Scientist: The target is an SprT-like domain-containing protein from Endozoicomonadaceae, and the binder is a nanobody, numbered sequentially along its chain.

Target: MSSDLHQIQQRVIELYALAEQLLQRSFRKPYLRLDLKGETAGQAWIEKRQLRFNPVLLKENREHFLKQTVAHEVAHLLAYDIHGSRIRAHGREWQSIMTDVFQLPADRCHSYDTHRSGRRQWLYQCRCEGKTIALGTTRHNRYHKGTVYLCTTCKAPLKYYGRVQADSEET

Starting design: QVQLVESGGGLVQPRGSLRLSCAASGFTSGAYPTSWYRQAPGKEREMVSTISGNGRITNYSDSVKGRFTISRDNAKNTVYLHMNSLKPEDTAVYYCNAFLYGGTPWGQGTQVTVSS

A model of the two together, with the target as the first chain:
């Protein structure tokens, strides 16, 4: 096990021990992967019971990453386990775990210079070569309900292509 | 030097009350959760109550729920255990411990004796 993965594992064990002691219940611990690339620091995969972390951002920001980023992702798993699936990703449930259980800031964004491309966006294509068009959540939802959007340049209907990789918000 | 000092124990009649104190030195108590434990003769040490560093989360063992109250005053770097409706089975040495550096060293504890 790499030194980096070992440090994350020790932090995760510590956070779970804290939560189990304060809340007097057991929680199923996640599998850990250190395989994210690009600008995303971490992801919490609720149903897979898996946390994925970025080794480059860990090495570049070790202290803050172990203290804050690991806890941010663990809090997603705990919030789901305690409150179920009908919660907002960074709502009061997640926030109370960060502030009251972990005594950490409930910051949604990281300070690692990765945030400018980290918002969730849905990409659409038209007939223009090499062009993608981003829609926000409201228009994306309306598209799936049957709304047709047209490219202002080529007038073709937009077709869903994919989404930008989410940051640490709900994976 | 990190240290927790327990105090406030004594001899009390059944249904009586006591307040235990856990005074921290060498670290900021409010940055960490703190738990009270007890150990009766011939028994293993057991958790009694725990409180988060900011005091907003508390928990109690089933044997003390409704009778004991944990609290803290972070300005005084101190955690308290208010024990009411005491029973002979509450007789034990009481210890506090903070969730820092893999736990704090155990102190000497404070004796609580509930006599008939």
């Amino acid at each position: 096990m790499s030194s980096d993965l070992h440090q994350i594992q020790q932090r995760v064990i510590e956070l779970y021990a804290l939560a189990e002691q304060l809340l007097q219940r057991s929680f199923r611990k996640p599998y850990l992967r250190l395989d994210l690339k690009g600008e995303t620091a971490g992801q919490a995969w609720i149903e897979k019971r898996q946390l994925r972390f970025n080794p480059v951002l860990l090495k570049e920001n070790r202290e803050h990453f172990l203290k804050q980023t690991v806890a941010h992702e663990v809090a997603h798993l705990l919030a789901y386990d305690i409150h179920g699936s009908r919660i907002r990703a960074h709502g009061r449930e997640w926030q109370s775990i960060m502030t009251d259980v972990f005594q950490l800031p409930a910051d949604r964004c990281h300070s690692y210079d990765t945030h400018r491309s980290g918002r969730r966006q849905w990409l659409y294509q038209c007939r223009c070569e090499g062009k993608t068009i981003a829609l926000g959540t409201t228009r994306h939802n309306r598209y799936h309900k049957g709304t047709v959007y047209l490219c202002t340049t080529c007038k073709a209907p937009l077709k869903y292509y994919g989404r930008v990789q989410a940051d640490s918000e709900e994976t | 030097q990190v240290q927790l000092v327990e105090s406030g124990g004594g001899l009390v009649q059944p249904r009586g009350s006591l307040r235990l104190s856990c005074a921290a030195s060498g670290f900021t108590s409010g940055a960490y959760p703190t738990s009270w434990y007890r150990q009766a003769p011939g028994k293993e040490r057991e958790m009694v109550s725990t409180i988060s560093g900011n005091g907003r989360i508390t928990n109690y063992s089933d044997s003390v729920k409704g009778r004991f109250t944990i609290s803290r005053d972070n300005a005084k770097n101190t955690v308290y255990l208010h024990m009411n409706s005491l029973k002979p089975e509450d007789t034990a040495v009481y210890y506090c411990n903070a969730f820092l550096y893999g736990g704090t060293p155990w102190g000497q504890g404070t004796q609580v004796t509930v006599s008939s």

How does it sit?

Colleague: All structures and binding changes here are computed, not measured. The nanobody lies across the target's helical residues A17, L18, Q21 and L22, touching them with P33 in CDR1, T50, S52 and I57 in CDR2, and F99 in CDR3. Its S35 and framework Y37 hydrogen-bond to target Q21, while N59 bonds to the backbone of target L22 and L23. Binder N54 and R56 engage target D100, and the CDR1 backbone reaches target Q103 in a loop.

Scientist: The first round is A31P, in CDR1. What happens?

Colleague: It is predicted to boost binding and becomes the baseline. Proline keeps alanine's backbone hydrogen bond to target Q103, while binder G30 loses its own. The contacts don't explain the gain, though proline may stiffen the loop in a useful shape.

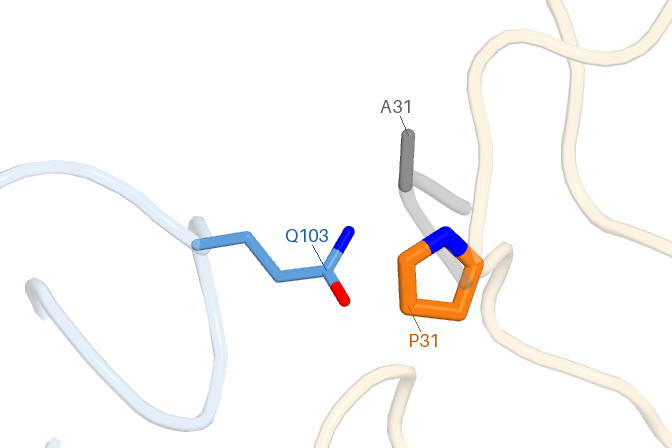
Binder substitution A31P beside target Q103, with the old side chain gray, the new one orange and target residues blue. Each close-up shows one of several predicted models, with close polar atoms joined by dashes; the text counts only contacts that most of the models share.

Scientist: And P33W, further along that loop?

Colleague: The modelled interface deteriorates sharply. Proline rests against target L18 and L22, but with tryptophan the nanobody has no reliable placement. The large indole probably cannot fit there.

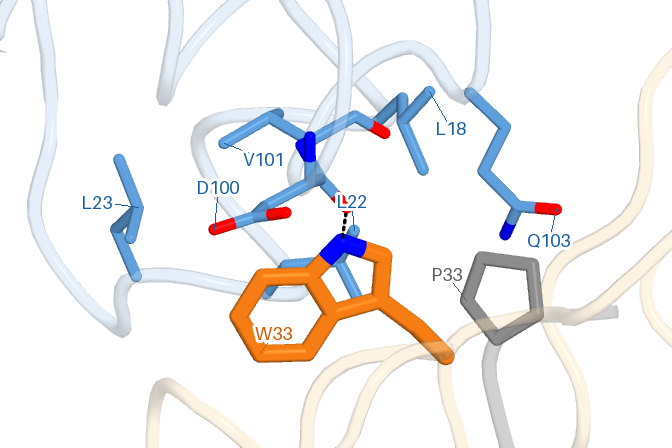
P33W with target L18, L22 and nearby residues.

Scientist: What about N59W, in CDR2?

Colleague: It is strongly disfavored by the calculation. Tryptophan keeps asparagine's contact with target Q24 but loses the hydrogen bond to the target's L22 backbone. Binder Y37 also loses its bond to target Q21, suggesting that so large a ring disturbs the surrounding fit.

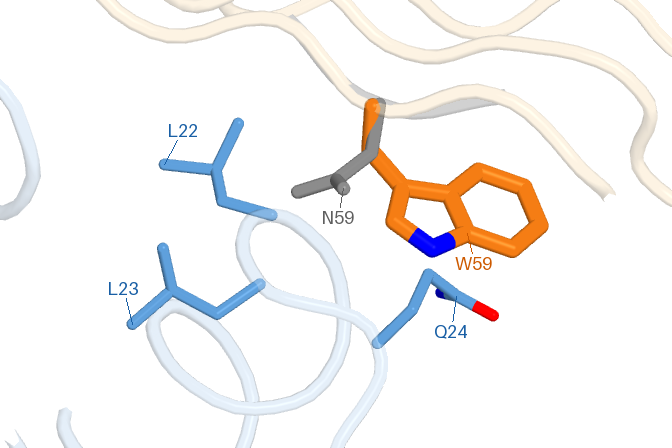
N59W with target L22, L23 and Q24.

Scientist: Suppose S35H and N59Y come together.

Colleague: The pair is predicted to diminish binding greatly. Two compact hydrogen-bonding residues, facing target Q21 and the L22 backbone respectively, give way to rings, and no dependable binding geometry emerges. Crowding is plausible, but neither substitution can be singled out.

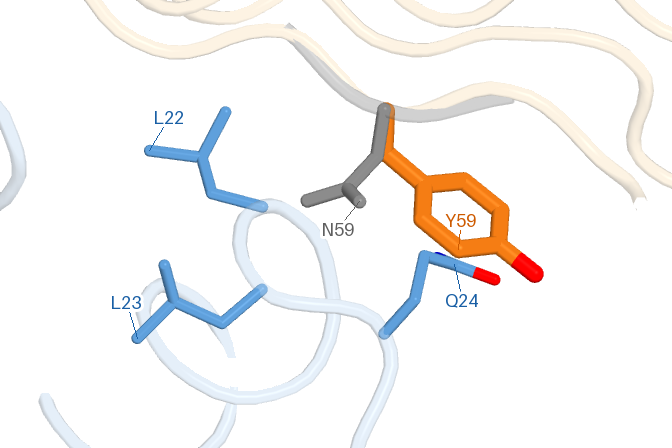
N59Y near target L22, L23 and Q24, with the variant superposed on the earlier design's pose.

Scientist: How does S52E fare in CDR2?

Colleague: It is computed to be very unfavorable. Serine sits against target L22, whereas the glutamate variant cannot be placed with confidence. A longer, charged side chain probably suits neither that leucine nor the acidic target D100 nearby.

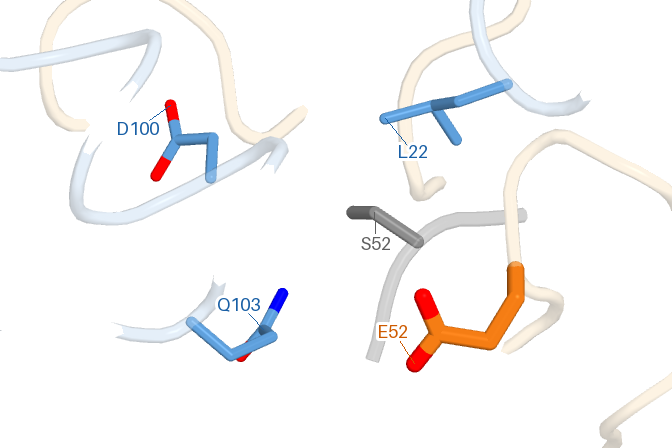
S52E with target L22, D100 and Q103.

Scientist: What does S35A do?

Colleague: Predicted binding is essentially unchanged, so the baseline stays. Without the hydroxyl, the bond to target Q21 goes. Binder Y37 and N59 lose their hydrogen bonds too, and F99 leaves target A17. However, binder T50 gains a bond to the target's L22 backbone and F99 reaches that leucine, which may compensate.

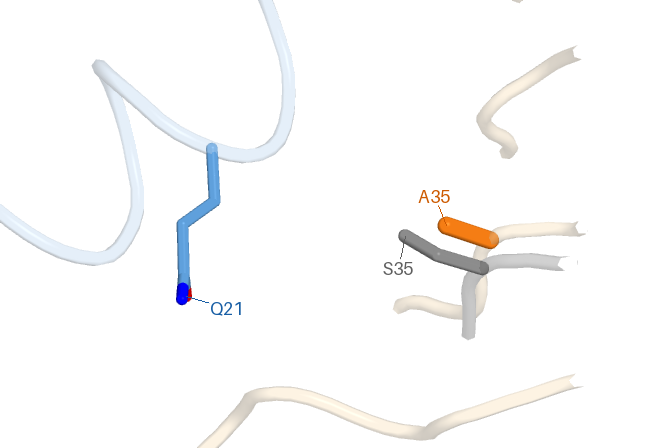
S35A beside target Q21.

Scientist: Next is I57R, in CDR2.

Colleague: The calculation heavily disfavors it. Isoleucine nestles against target L23, D100 and V101, and arginine leaves the complex without a convincing arrangement. Although it could in principle pair with the aspartate, I infer that this largely nonpolar pocket prefers a hydrocarbon to a charge.

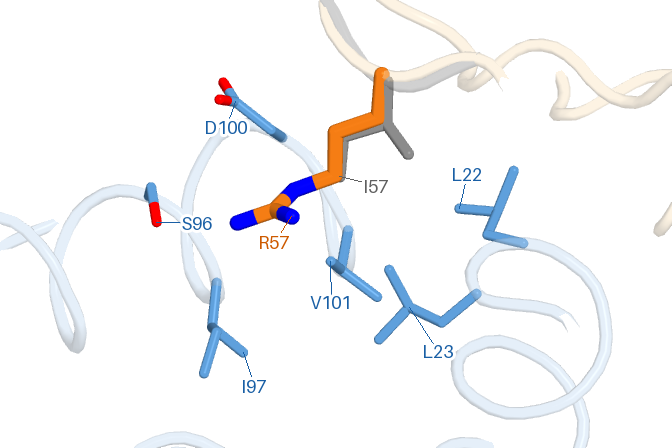
I57R near target L23, D100 and V101, with the variant overlaid on the earlier design's pose.

Scientist: And P33Q?

Colleague: That is predicted to diminish binding, though less severely than tryptophan. Glutamine still touches target L18 and L22, but binder I57 loses target L23. The longer, polar side chain may nudge the neighboring CDR2 out of position.

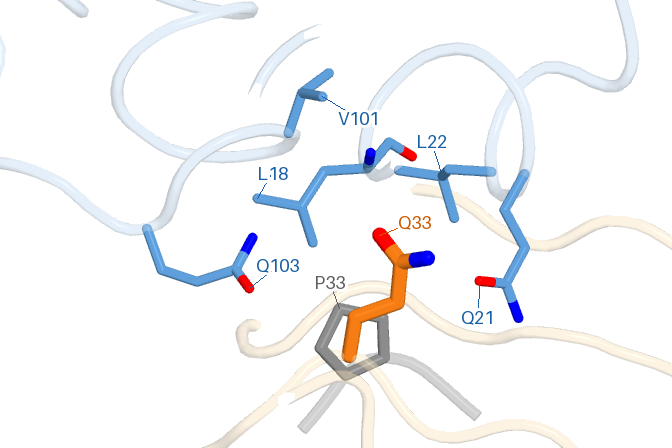
P33Q with target L18, L22 and their neighbors.

Scientist: What comes of N54R with I57E?

Colleague: The modelled interface deteriorates greatly, and the nanobody's position becomes uncertain. In the baseline, N54 hydrogen-bonds to target D100 and, through its backbone, to target Q103, while I57 fills its pocket. Another charge at 57 fits the earlier explanation, but the arginine's share is unknown.

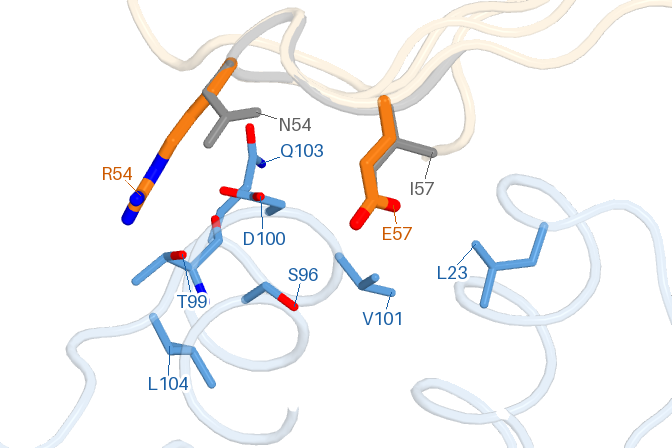
N54R and I57E near target L23, D100, V101 and Q103, with the variant placed on the earlier design's pose.

Scientist: The next round combines S29D in CDR1 and T58I in CDR2.

Colleague: Together they are favored by the calculation, and both join A31P in the baseline. Neither original residue touches the target consistently, nor does the new isoleucine. The aspartate just grazes target K67. Charge attraction might help, as might isoleucine's preference for a strand conformation, but their contributions cannot be separated.

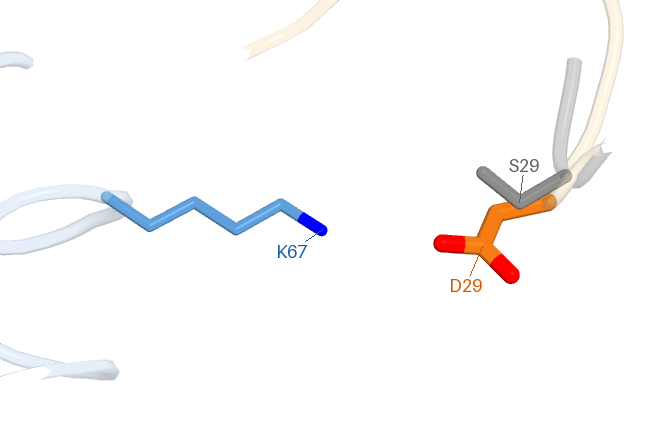
S29D beside target K67, with the old binder superposed on the new pose.

Scientist: How about P33I with S52I?

Colleague: A large drop in binding is predicted. Baseline P33 touches target L18, L22 and Q103, and S52 shares that L22. With both isoleucines, no trustworthy complex forms in the model. They match leucine chemically, so lack of room seems likely, at either position or both.

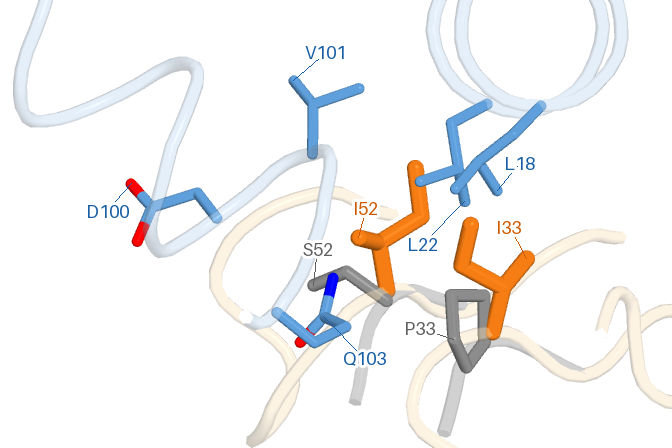
P33I and S52I around target L18, L22 and Q103, with the variant overlaid on the earlier design's pose.

Scientist: What happens with N59F?

Colleague: The calculation is about indifferent, and asparagine stays. Phenylalanine touches target Q24 but cannot hydrogen-bond to the target's L22 backbone. Binder M47 and I57 lose target Q24 and L23 respectively, while binder G103 gains a backbone bond to target E14. So a ring can be tolerated here, and the missing L22 bond alone is unlikely to explain tryptophan's result.

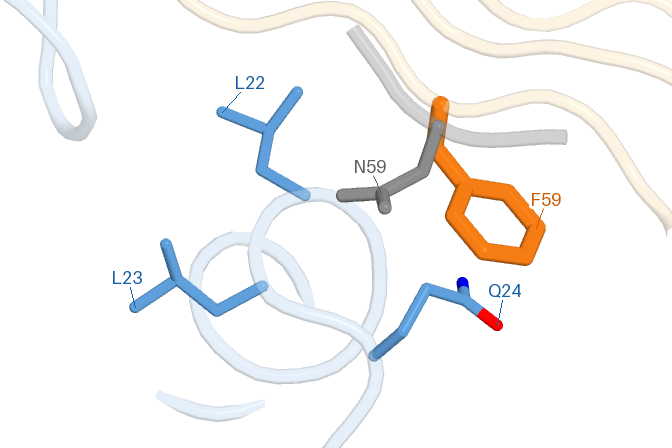
N59F with target L22, L23 and Q24.

Scientist: And G53R, in CDR2?

Colleague: It is computed to be highly unfavorable. Glycine's backbone hydrogen bond to target Q103 gives way to simple contact from arginine. Binder N54 also loses its backbone bond to that glutamine, and R56 loses its packing against target D100, although Y37 gains contact with target Q21. The turn may need glycine's small size or flexibility to approach closely.

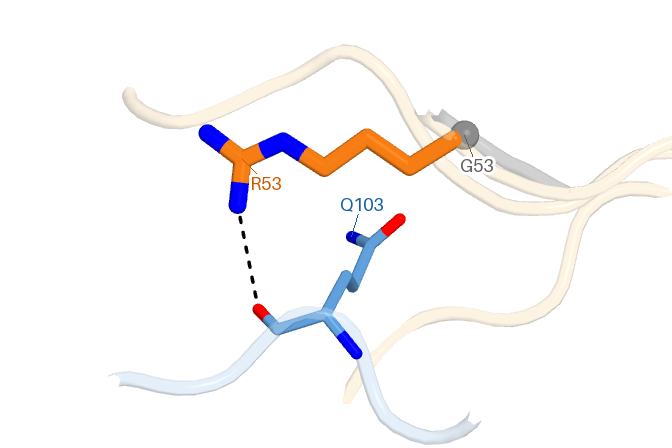
G53R beside target Q103.

Scientist: What does N59T give?

Colleague: Predicted binding holds about level, so the baseline stands. Threonine keeps target Q24 and loses the bond to the L22 backbone. Binder T50 gains a hydrogen bond to target Q21, while binder P33, M47 and I57 lose target L22, Q24 and L23 respectively. Again the contacts rearrange without net benefit.

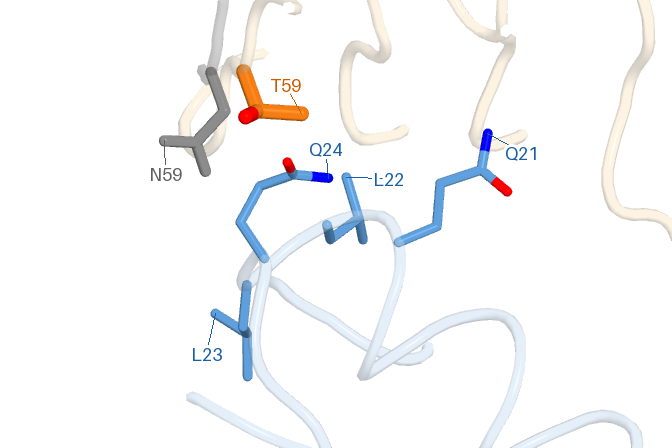
N59T with target Q21, L22, L23 and Q24.

Scientist: Now P33A together with L100F, in CDR3.

Colleague: The modelled interface neither improves nor deteriorates appreciably, and the pair is not kept. Of proline's partners, target L18, L22 and Q103, alanine retains only L22. Binder G53 loses its bond to target Q103. At binder position 100, leucine and phenylalanine both merely brush target E14.

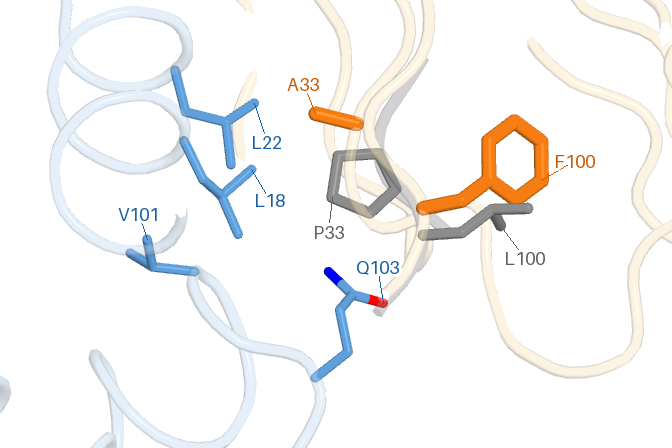
The P33A and L100F variant, with target L18, L22, V101 and Q103.

Scientist: And P33A alone?

Colleague: The modelled interface improves, and this becomes the baseline. Alanine gives up target L18 but stays against L22, and its backbone now hydrogen-bonds to target Q103. Unlike proline, it has a backbone NH to donate, which may be the advantage. The comparison suggests that L100F offset this gain in the previous round.

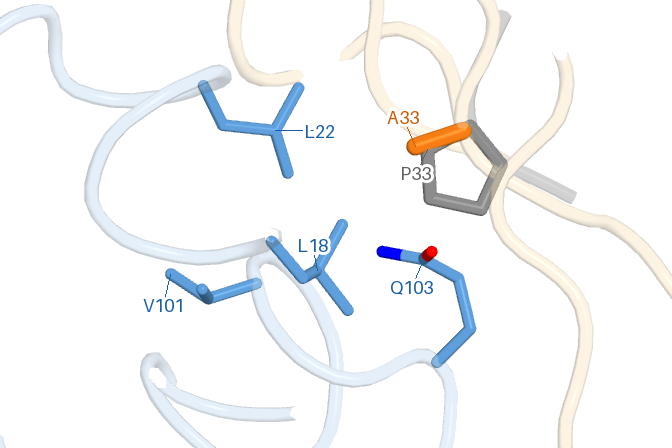
P33A with target L18, L22, V101 and Q103.

Scientist: Which design comes out best overall?

Colleague: The one carrying S29D, A31P, P33A and T58I. It is predicted to bind far better than the start, with a confidently modelled interface.

Final design: QVQLVESGGGLVQPRGSLRLSCAASGFTDGPYATSWYRQAPGKEREMVSTISGNGRIINYSDSVKGRFTISRDNAKNTVYLHMNSLKPEDTAVYYCNAFLYGGTPWGQGTQVTVSS

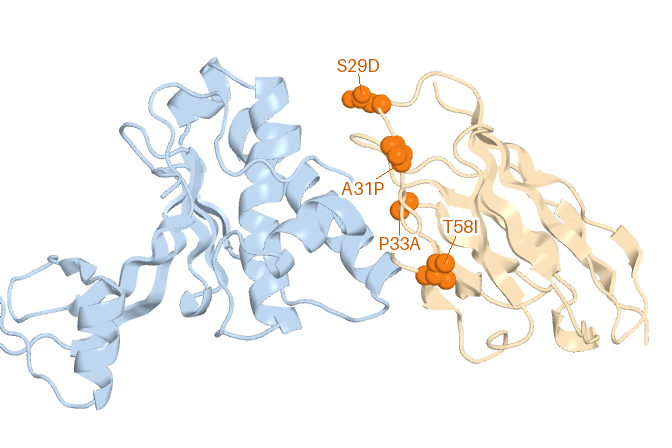
The whole final complex, with the target pale blue, the binder pale orange and side chains that differ from the start as orange spheres.

Scientist: So what does this target want from a binder?

Colleague: The predictions favor a close fit over target L18, L22, L23 and V101. That means small residues at binder 33 and 52, with alanine the best tried at 33, and nonpolar I57 in its pocket. In the final model, binder F99 covers target A17, L18 and Q21.

Around that patch, they favor proline at binder 31 and backbone access to target Q103, with glycine kept at 53. Binder N54 and R56 meet target D100, and S35 and Y37 bond to target Q21. At the edge, binder D29, which arrived with I58, ends up salt-bridged to target K67, and the CDR3 backbone bonds to target E14.

There is some latitude, with alanine tolerated at binder 35 and phenylalanine or threonine at 59. The calculations argue against bulk at 33, tryptophan at 59, arginine at 53, and charged side chains at 52 or 57.